# Reshaping a nanobody against a Nocardioides AMIN domain-containing protein

The surface this nanobody (VHH) covers is a patch of strands and loops, with hydrophobic side chains, exposed backbone and nearby arginines. It belongs to an AMIN domain-containing protein from Nocardioides, and the sequence may represent just one domain.

Target: MTMLQAATEDRIAIHTVKNPAAGQLVEIGAGNRLDVKFTHGLTSSWEVVTRPVNLVPLAVGRASFSFLAFRTDVPVQELVLRRSSGETRTLRVVTQP

Starting binder: QVQLVESGGGLVQAGGSLRLSCAASGSTISDKFMGWYRQAPGKERELVAAISSSGDDTYYADSVKGRFTISRDNAKNTVYLQMNSLKPEDTAVYYCAAVVRGATFDYWGQGTQVTVSS

This is the structural model for those sequences.
């Protein structure tokens, strides 16, 4: 493993948050990908209700929870997801330079 | 309200080039993140390229890196997608989108068809 290999790869790091707790703080570097996953519950689906403007969806569909994080001046923003039951999860997203 | 109109699609031979334009009206896009998405038959609409409001930050899907270039001209309220070295796999309807505060993109264009023949 060499520093030269690391320096020549320009890969987007993927940060995966599984089954986020209410109010969970999520730190992600600018230019990286955020994935939010729910592993319990049937097809009772979650949906995005509130999205920080710097989190650009990678796909548009009813179960799409992958975002590219752009640089932002806003220190903390909320990503709010809601399941079909009405339950919500608020993630507090901090995008680091 | 922002209205987005895509243009520049068409039929092109593999290896060819096209330049898509997305003209915005009704409101400025200079403060908005902008994206190009594409949708092939039977597939979800997927992000191809995105650009920050200033133009300083860009993103490209792995399948188009090195071939496609997103750019913006905020004075003309327009976003572009230069598509080079086109492949049959790039065949899709291409949509321009403006990122607005909220759950989803609030503003989409009608789409422009790109067909790449082998």
């Amino acid at each position: 493993m060499t520093m030269l290999q690391a320096a020549t790869e320009d890969r987007i790091a993927i940060h995966t948050v599984k089954n986020p707790a209410a109010g969970q703080l999520v730190e992600i570097g600018a230019g990286n990908r955020l994935d939010v996953k729910f592993t319990h519950g049937l097809t009772s689906s979650w949906e995005v209700v509130t999205r920080p403007v710097n989190l650009v969806p990678l796909a548009v569909g009813r179960a799409s929870f992958s975002f590219l994080a752009f640089r932002t001046d806003v220190p903390v923003q909320e990503l709010v997801l809601r399941r079909s039951s009405g339950e919500t999860r608020t993630l507090r997203v901090v995008t680091q330079p | 309200q922002v209205q987005l109109v895509e243009s520049g699609g068409g039929l092109v031979q593999a290896g060819g080039s096209l330049r898509l334009s997305c003209a915005a009206s009704g409101s400025t896009i200079s403060d908005k993140f902008m994206g190009w998405y594409r949708q092939a038959p039977g597939k979800e609409r997927e992000l191809v390229a995105a650009i920050s409001s200033s133009g300083d930050d860009t993103y490209y899907a792995d399948s188009v890196k090195g071939r496609f270039t997103i750019s913006r001209d905020n004075a003309k309220n327009t976003v572009y997608l230069q598509m080079n070295s086109l492949k049959p796999e790039d065949t899709a309807v291409y949509y321009c989108a403006a990122v607005v505060r909220g759950a989803t993109f609030d503003y989409w264009g009608q789409g422009t068809q790109v067909t790449v023949s082998s």

All structures and changes in binding here are predicted, not measured. Numbering runs sequentially along each chain, without an antibody scheme. Each round makes swaps in the incumbent, the best binder so far.

## Round 1

Binder Ser52 in CDR2 touches target Phe70, while its neighbour Tyr59 rests against target Ile12, Leu58 and Leu68. Do Ser52Glu and Tyr59Arg impair binding?

Result: No, predicted binding is about the same, and the incumbent stays. Glu52 still meets target Phe70. Arg59 lies against target Gly31, Leu68 and Phe70, close to the like charge of Arg71. Binder Asp57 trades its salt bridge with Arg71 for a backbone hydrogen bond, so gains and losses may cancel.

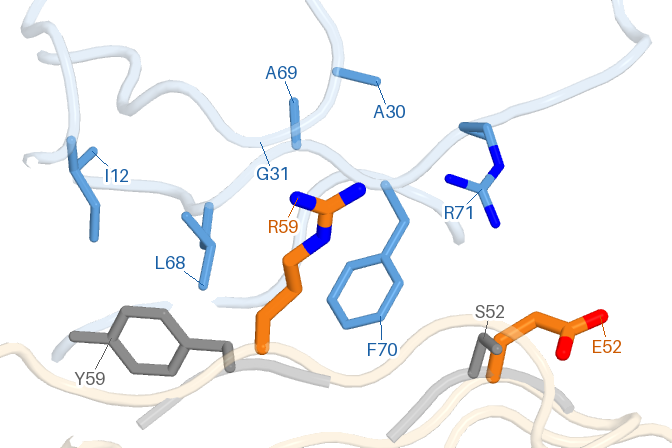
Ser52Glu and Tyr59Arg near target Ile12, Leu68, Phe70 and Arg71, with old side chains gray, new ones orange and target residues blue. In every panel, a dashed line is a polar contact in that particular model; some don't hold up in repeat predictions, and the text doesn't count them.

## Round 2

Asp57 in CDR2 touches target Phe70 and forms a salt bridge with Arg71; Thr104 in CDR3 has no steady contact. Where does the Asp57Tyr, Thr104Lys variant stand?

Result: Behind the incumbent in predicted binding. Tyr57 meets target Gly31 and Phe70 but cannot form the salt bridge. Lys104 reaches target Val49, near positively charged Arg82. Either electrostatic change could be costly.

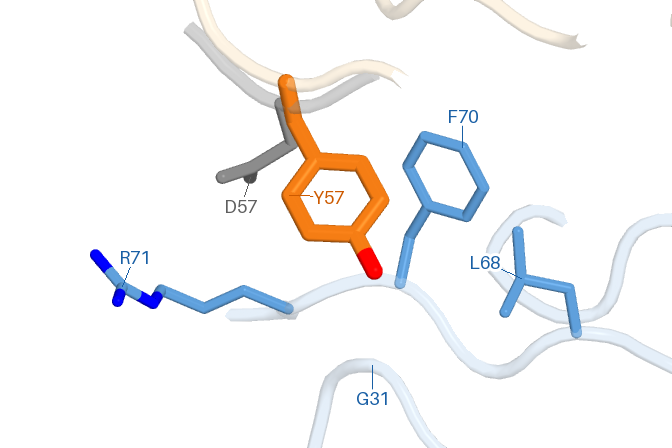
Asp57Tyr beside target Gly31, Phe70 and Arg71.

## Round 3

Lys32 in CDR1 has no steady contact, and Val99 in CDR3 touches target Val53. Are Lys32Tyr and Val99Phe likely to strengthen binding?

Result: Yes, binding is predicted to improve, and both swaps enter the incumbent. Phe99 spreads across target Arg51, Val56 and Pro57, while Tyr32 makes no lasting contact. The ring's broader coverage is a plausible reason, though neither swap is tested alone.

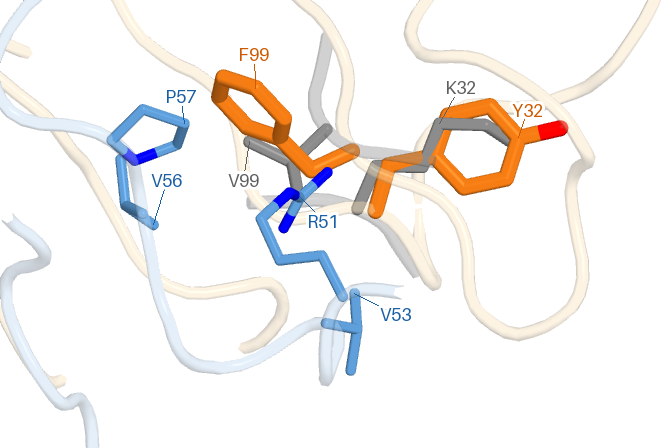
Val99Phe and Lys32Tyr, with target Arg51, Val53, Val56 and Pro57.

## Round 4

In CDR3, Val100 grazes target Val53 and Asp106 forms a salt bridge with target Arg51. Do Val100Pro and Asp106Ala reduce binding?

Result: Yes, in the prediction they do. Pro100 only brushes Arg51 and Ala106 loses contact, although binder Ala103 gains a backbone hydrogen bond to Arg51. The missing charge pair or proline's constraint on the loop may be responsible.

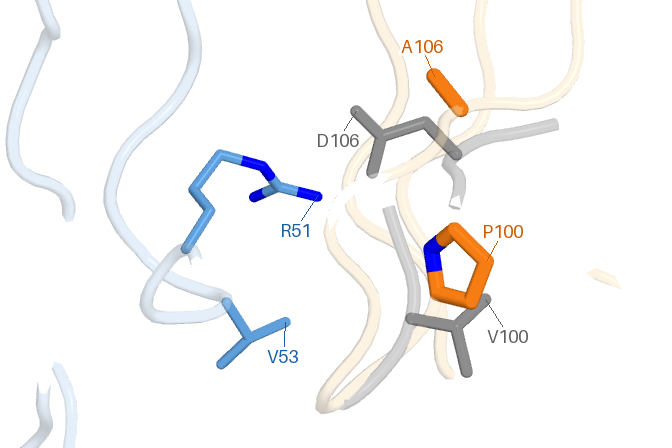
Val100Pro and Asp106Ala near target Arg51 and Val53.

## Round 5

Binder Val100 has only that faint contact with target Val53. Is the nanobody a worse binder after Val100Leu?

Result: Yes, it is predicted to bind worse. Leu100 touches Val53 just as lightly, so the contacts do not explain the drop.

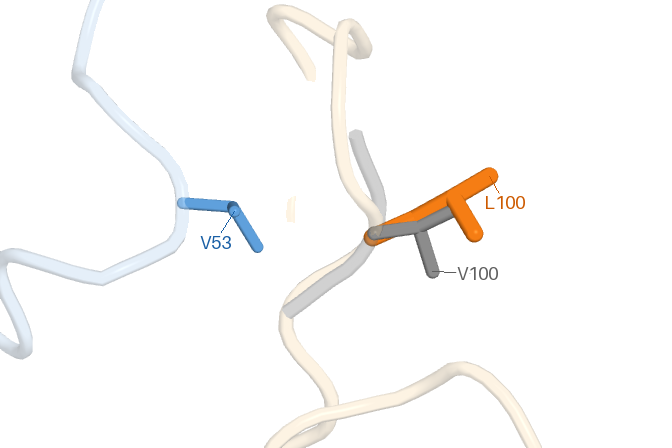
Val100Leu beside target Val53.

## Round 6

Ala50 in CDR2 sits against target Phe70, and binder Phe99 covers target Arg51, Val56 and Pro57. Do Ala50Ile and Phe99Tyr improve binding?

Result: No, predicted binding is severely impaired. The complex cannot be placed reliably, leaving the new contacts unknown. Crowding at position 50 or the added hydroxyl at 99 might be the cause.

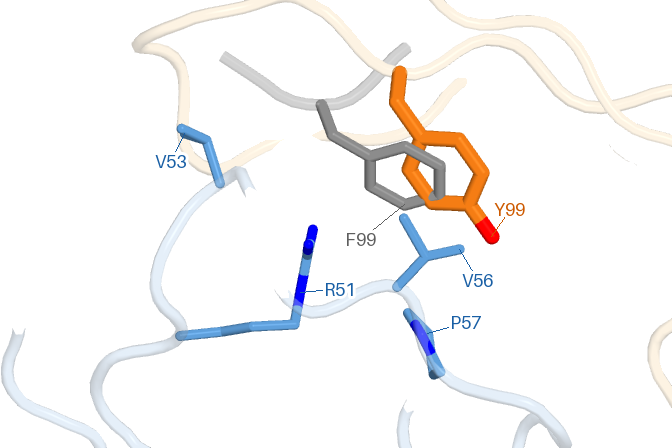
Phe99Tyr with target Arg51, Val53, Val56 and Pro57.

## Round 7

Phe33 in CDR1 contacts target Val53, Asn54 and Phe70; binder Asp106 pairs with target Arg51. Where do Phe33Ala and Asp106Leu leave the design?

Result: Far behind the incumbent in predicted binding. The binder shifts, with Ala33 keeping only Phe70 and Leu106 skimming target Arg51 and Val60. Binder Ser52 and Phe99 lose Phe70 and Arg51, respectively. Removing the salt bridge may contribute, but the two swaps cannot be separated.

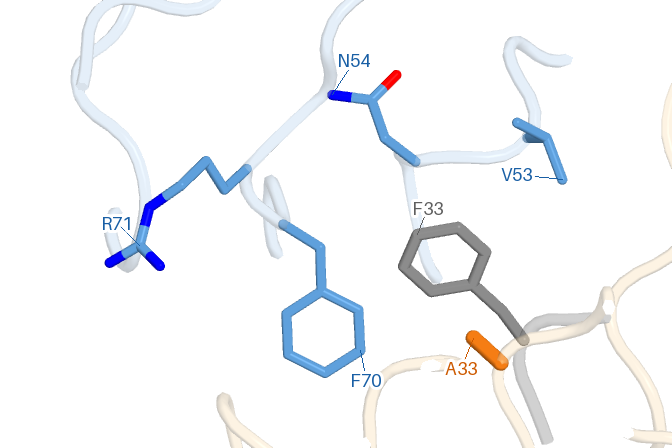
Phe33Ala near target Val53, Asn54 and Phe70.

## Round 8

Binder Asp57 contacts target Phe70 and Arg71, while Arg101 in CDR3 leans on target Val53. How are Asp57Glu and Arg101Gly likely to change binding?

Result: They are predicted to strengthen it, and both are carried forward. Glu57 lies against Phe70 and Arg71 and hydrogen-bonds to the Arg71 backbone, while binder Asp56 takes up the salt bridge. Gly101 makes little contact, but neighbouring Gly102 gains a backbone hydrogen bond with target Arg51. Glutamate's reach and glycine's flexibility may both help.

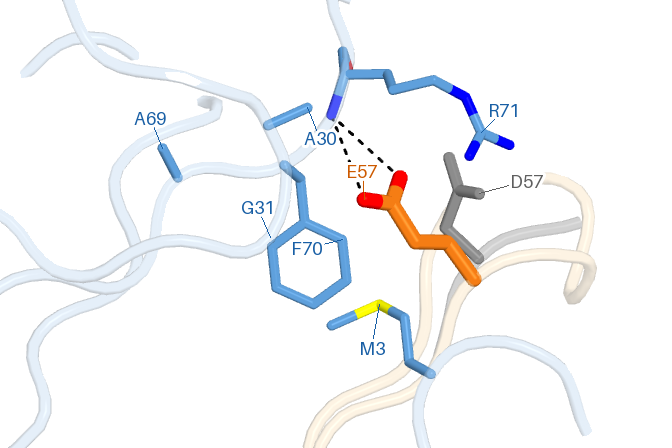
Asp57Glu beside target Gly31, Phe70 and Arg71.

## Round 9

In CDR2, Ala50 touches target Phe70 and Asp56 pairs with target Arg71. Do Ala50Arg and Asp56Leu reduce binding?

Result: Yes, predicted binding falls sharply, and no dependable arrangement emerges. Arginine may be too bulky and charged for the space beside Phe70, and leucine cannot keep the salt bridge.

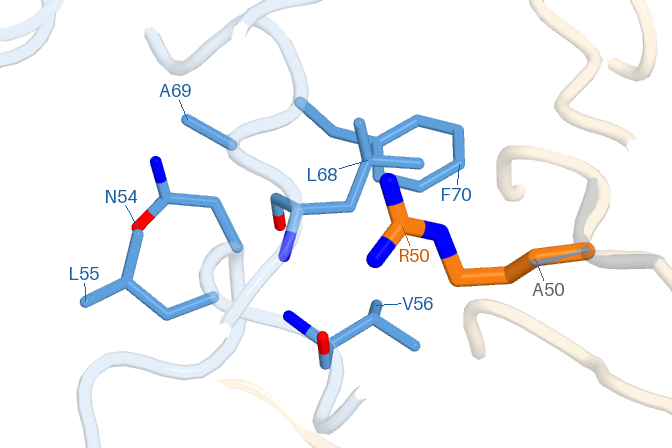
Ala50Arg laid onto the earlier design's pose, near target Val56, Leu68 and Phe70.

## Round 10

Binder Phe99 spans target Arg51, Val56 and Pro57, and Gly102 bonds backbone to backbone with Arg51. Is the nanobody a better binder after Phe99Ile and Gly102Ser?

Result: No, it is expected to bind worse. Ile99 retains only Val56, and Ser102 brushes target Val49 and Arg51 without the hydrogen bond. Both losses plausibly loosen CDR3.

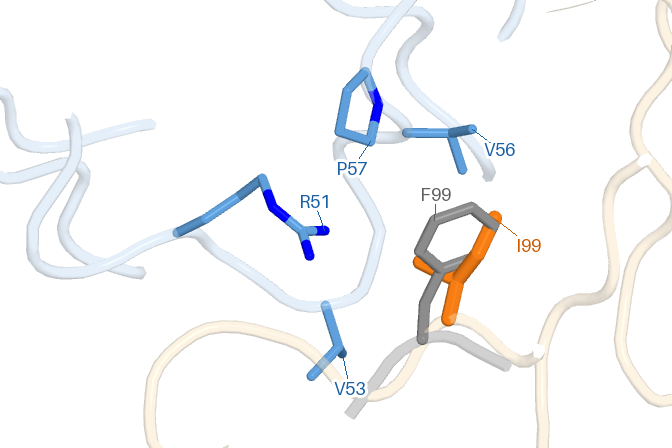
Phe99Ile near target Arg51, Val56 and Pro57.

## Round 11

Binder Ala50 meets target Phe70, and Phe99 lies over target Arg51, Val56 and Pro57. Do Ala50Tyr and Phe99Met impair binding?

Result: Yes, modelled binding is impaired. Tyr50 adds target Val56, but Met99 merely grazes Arg51 and Val53. Binder Phe33 loses target Val53 and Asn54, and Ser52 loses Phe70, suggesting that the larger residue at 50 may displace its neighbours.

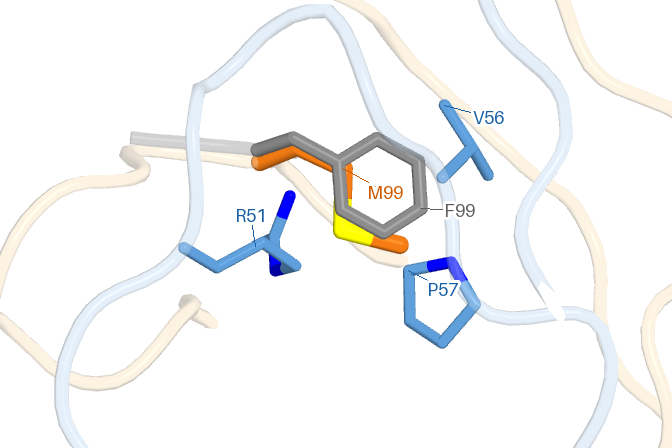
Phe99Met near target Arg51, Val56 and Pro57.

## Round 12

Binder Glu57 rests against target Phe70 and Arg71, hydrogen-bonding to the latter's backbone. Where does Glu57Val stand?

Result: Behind the incumbent, by prediction. Val57 keeps only Phe70, although binder Thr104 gains target Val49. This single swap suggests that the polar contact with Arg71 matters.

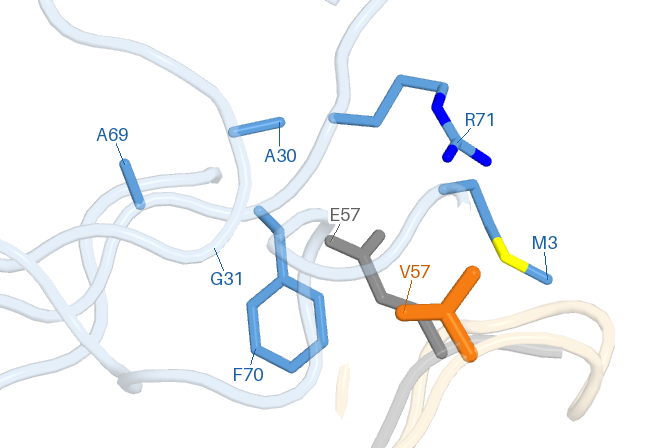
Glu57Val beside target Phe70 and Arg71.

## Round 13

Binder Phe33 touches target Val53, Asn54 and Phe70. Is Phe33Asn likely to weaken binding?

Result: No, binding is predicted to strengthen, and this becomes the incumbent. Asn33 keeps only Phe70, and binder Asp56 loses its salt bridge with target Arg71, which now pairs with Glu57. The contacts offer no clear explanation for the gain, but the ring at 33 appears dispensable.

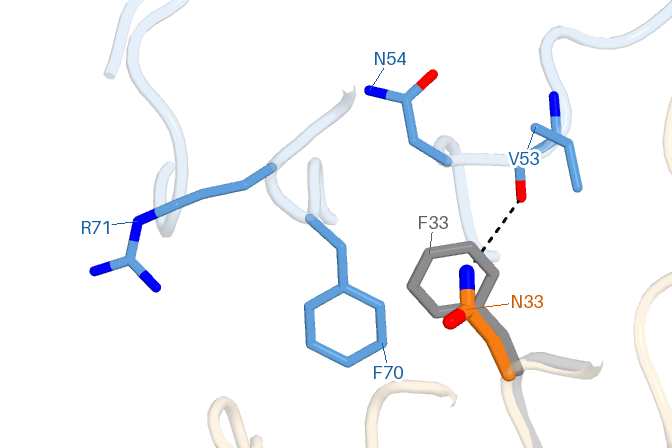
Phe33Asn near target Val53, Asn54 and Phe70.

## Round 14

Binder Glu57 touches target Phe70 and holds Arg71 by a salt bridge and a backbone hydrogen bond; Gly101 skims target Arg51 and Val53. Do Glu57Tyr and Gly101Arg reduce binding?

Result: Yes, the predicted reduction is large. Tyr57 meets target Gly31 and Phe70 but gives up Arg71. Arg101 forms a salt bridge with target Asp73, yet binder Gly102 loses its bond to Arg51. One new charge pair apparently cannot repay these losses.

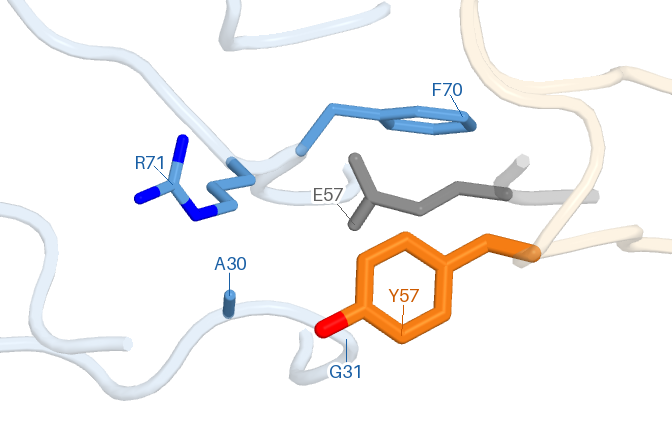
Glu57Tyr beside target Gly31, Phe70 and Arg71.

## Round 15

Binder Gly101 lightly touches target Arg51 and Val53, and Gly102 bonds to the Arg51 backbone. Is the nanobody a worse binder after Gly101Met and Gly102Asp?

Result: Yes, computed binding is worse. The backbones of Met101 and binder Val100 now hydrogen-bond to Arg51, while Asp102 just reaches target Val49. The contacts alone do not explain the decline; the loop may be strained without its glycines.

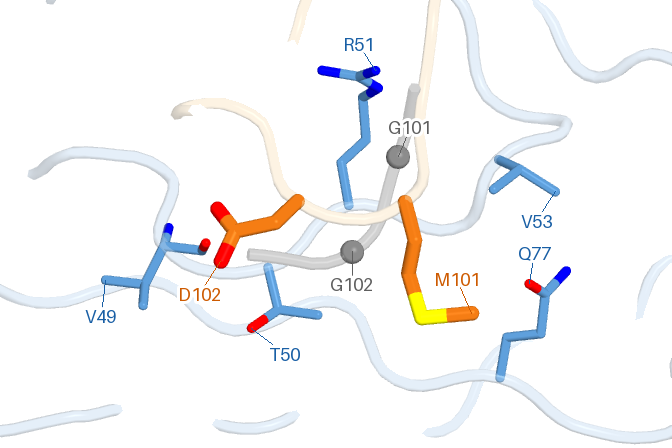
Gly101Met and Gly102Asp near target Val49, Arg51 and Val53.

## Round 16

Binder Phe99 now rests on target Val56 and Pro57, with Gly101 brushing target Arg51 and Val53. Do Phe99Gly and Gly101Arg impair binding?

Result: Yes, predicted binding is greatly impaired. Gly99 only grazes Arg51, and Arg101 settles against Val53. Uncovering the hydrophobic patch probably hurts, and the arginine may add to the cost.

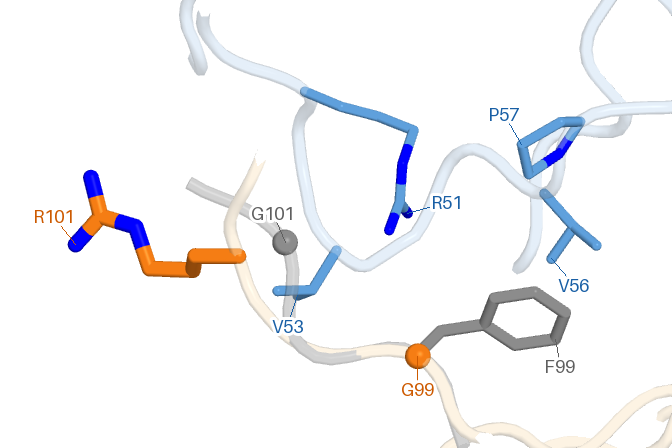
Phe99Gly and Gly101Arg near target Arg51, Val53, Val56 and Pro57.

## What this target wants

The best design comes from round 13 and carries Lys32Tyr, Phe33Asn, Asp57Glu, Val99Phe and Arg101Gly. It is predicted to bind far better than the start, with a confidently modelled interface.

Final binder: QVQLVESGGGLVQAGGSLRLSCAASGSTISDYNMGWYRQAPGKERELVAAISSSGDETYYADSVKGRFTISRDNAKNTVYLQMNSLKPEDTAVYYCAAFVGGATFDYWGQGTQVTVSS

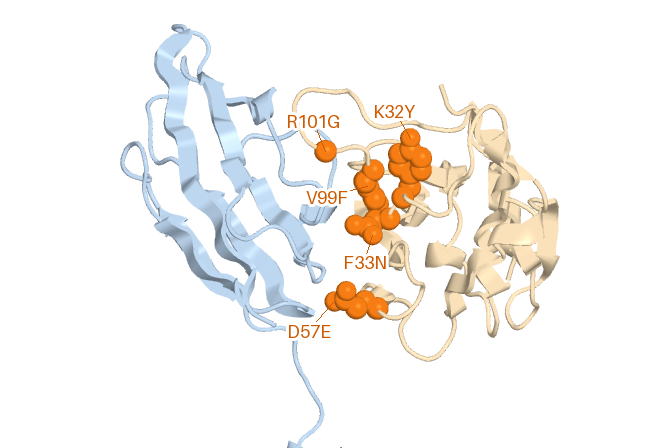
The final complex, with the target pale blue, the binder pale orange and side chains that differ from the start as orange spheres.

The predictions favor acidic partners for two target arginines: binder Glu57 for Arg71 and Asp106 for Arg51. They favor phenylalanine at 99 over target Val56 and Pro57, valine at 100, and glycines at 101 and 102, where the backbone meets Arg51. Around target Phe70, they favor a small Ala50 and asparagine over phenylalanine at 33.

The framework supplies further contacts, though no swap tests them. Binder Tyr37, Arg45 and Leu47 hydrogen-bond to the backbones of target Pro57, Val60 and Leu58, respectively, and Trp108 covers Val60.

The predictions argue against removing the acids at 57 and 106, enlarging 50, or replacing Phe99 or the two glycines. Most of that evidence comes from paired swaps, so each individual preference remains an inference.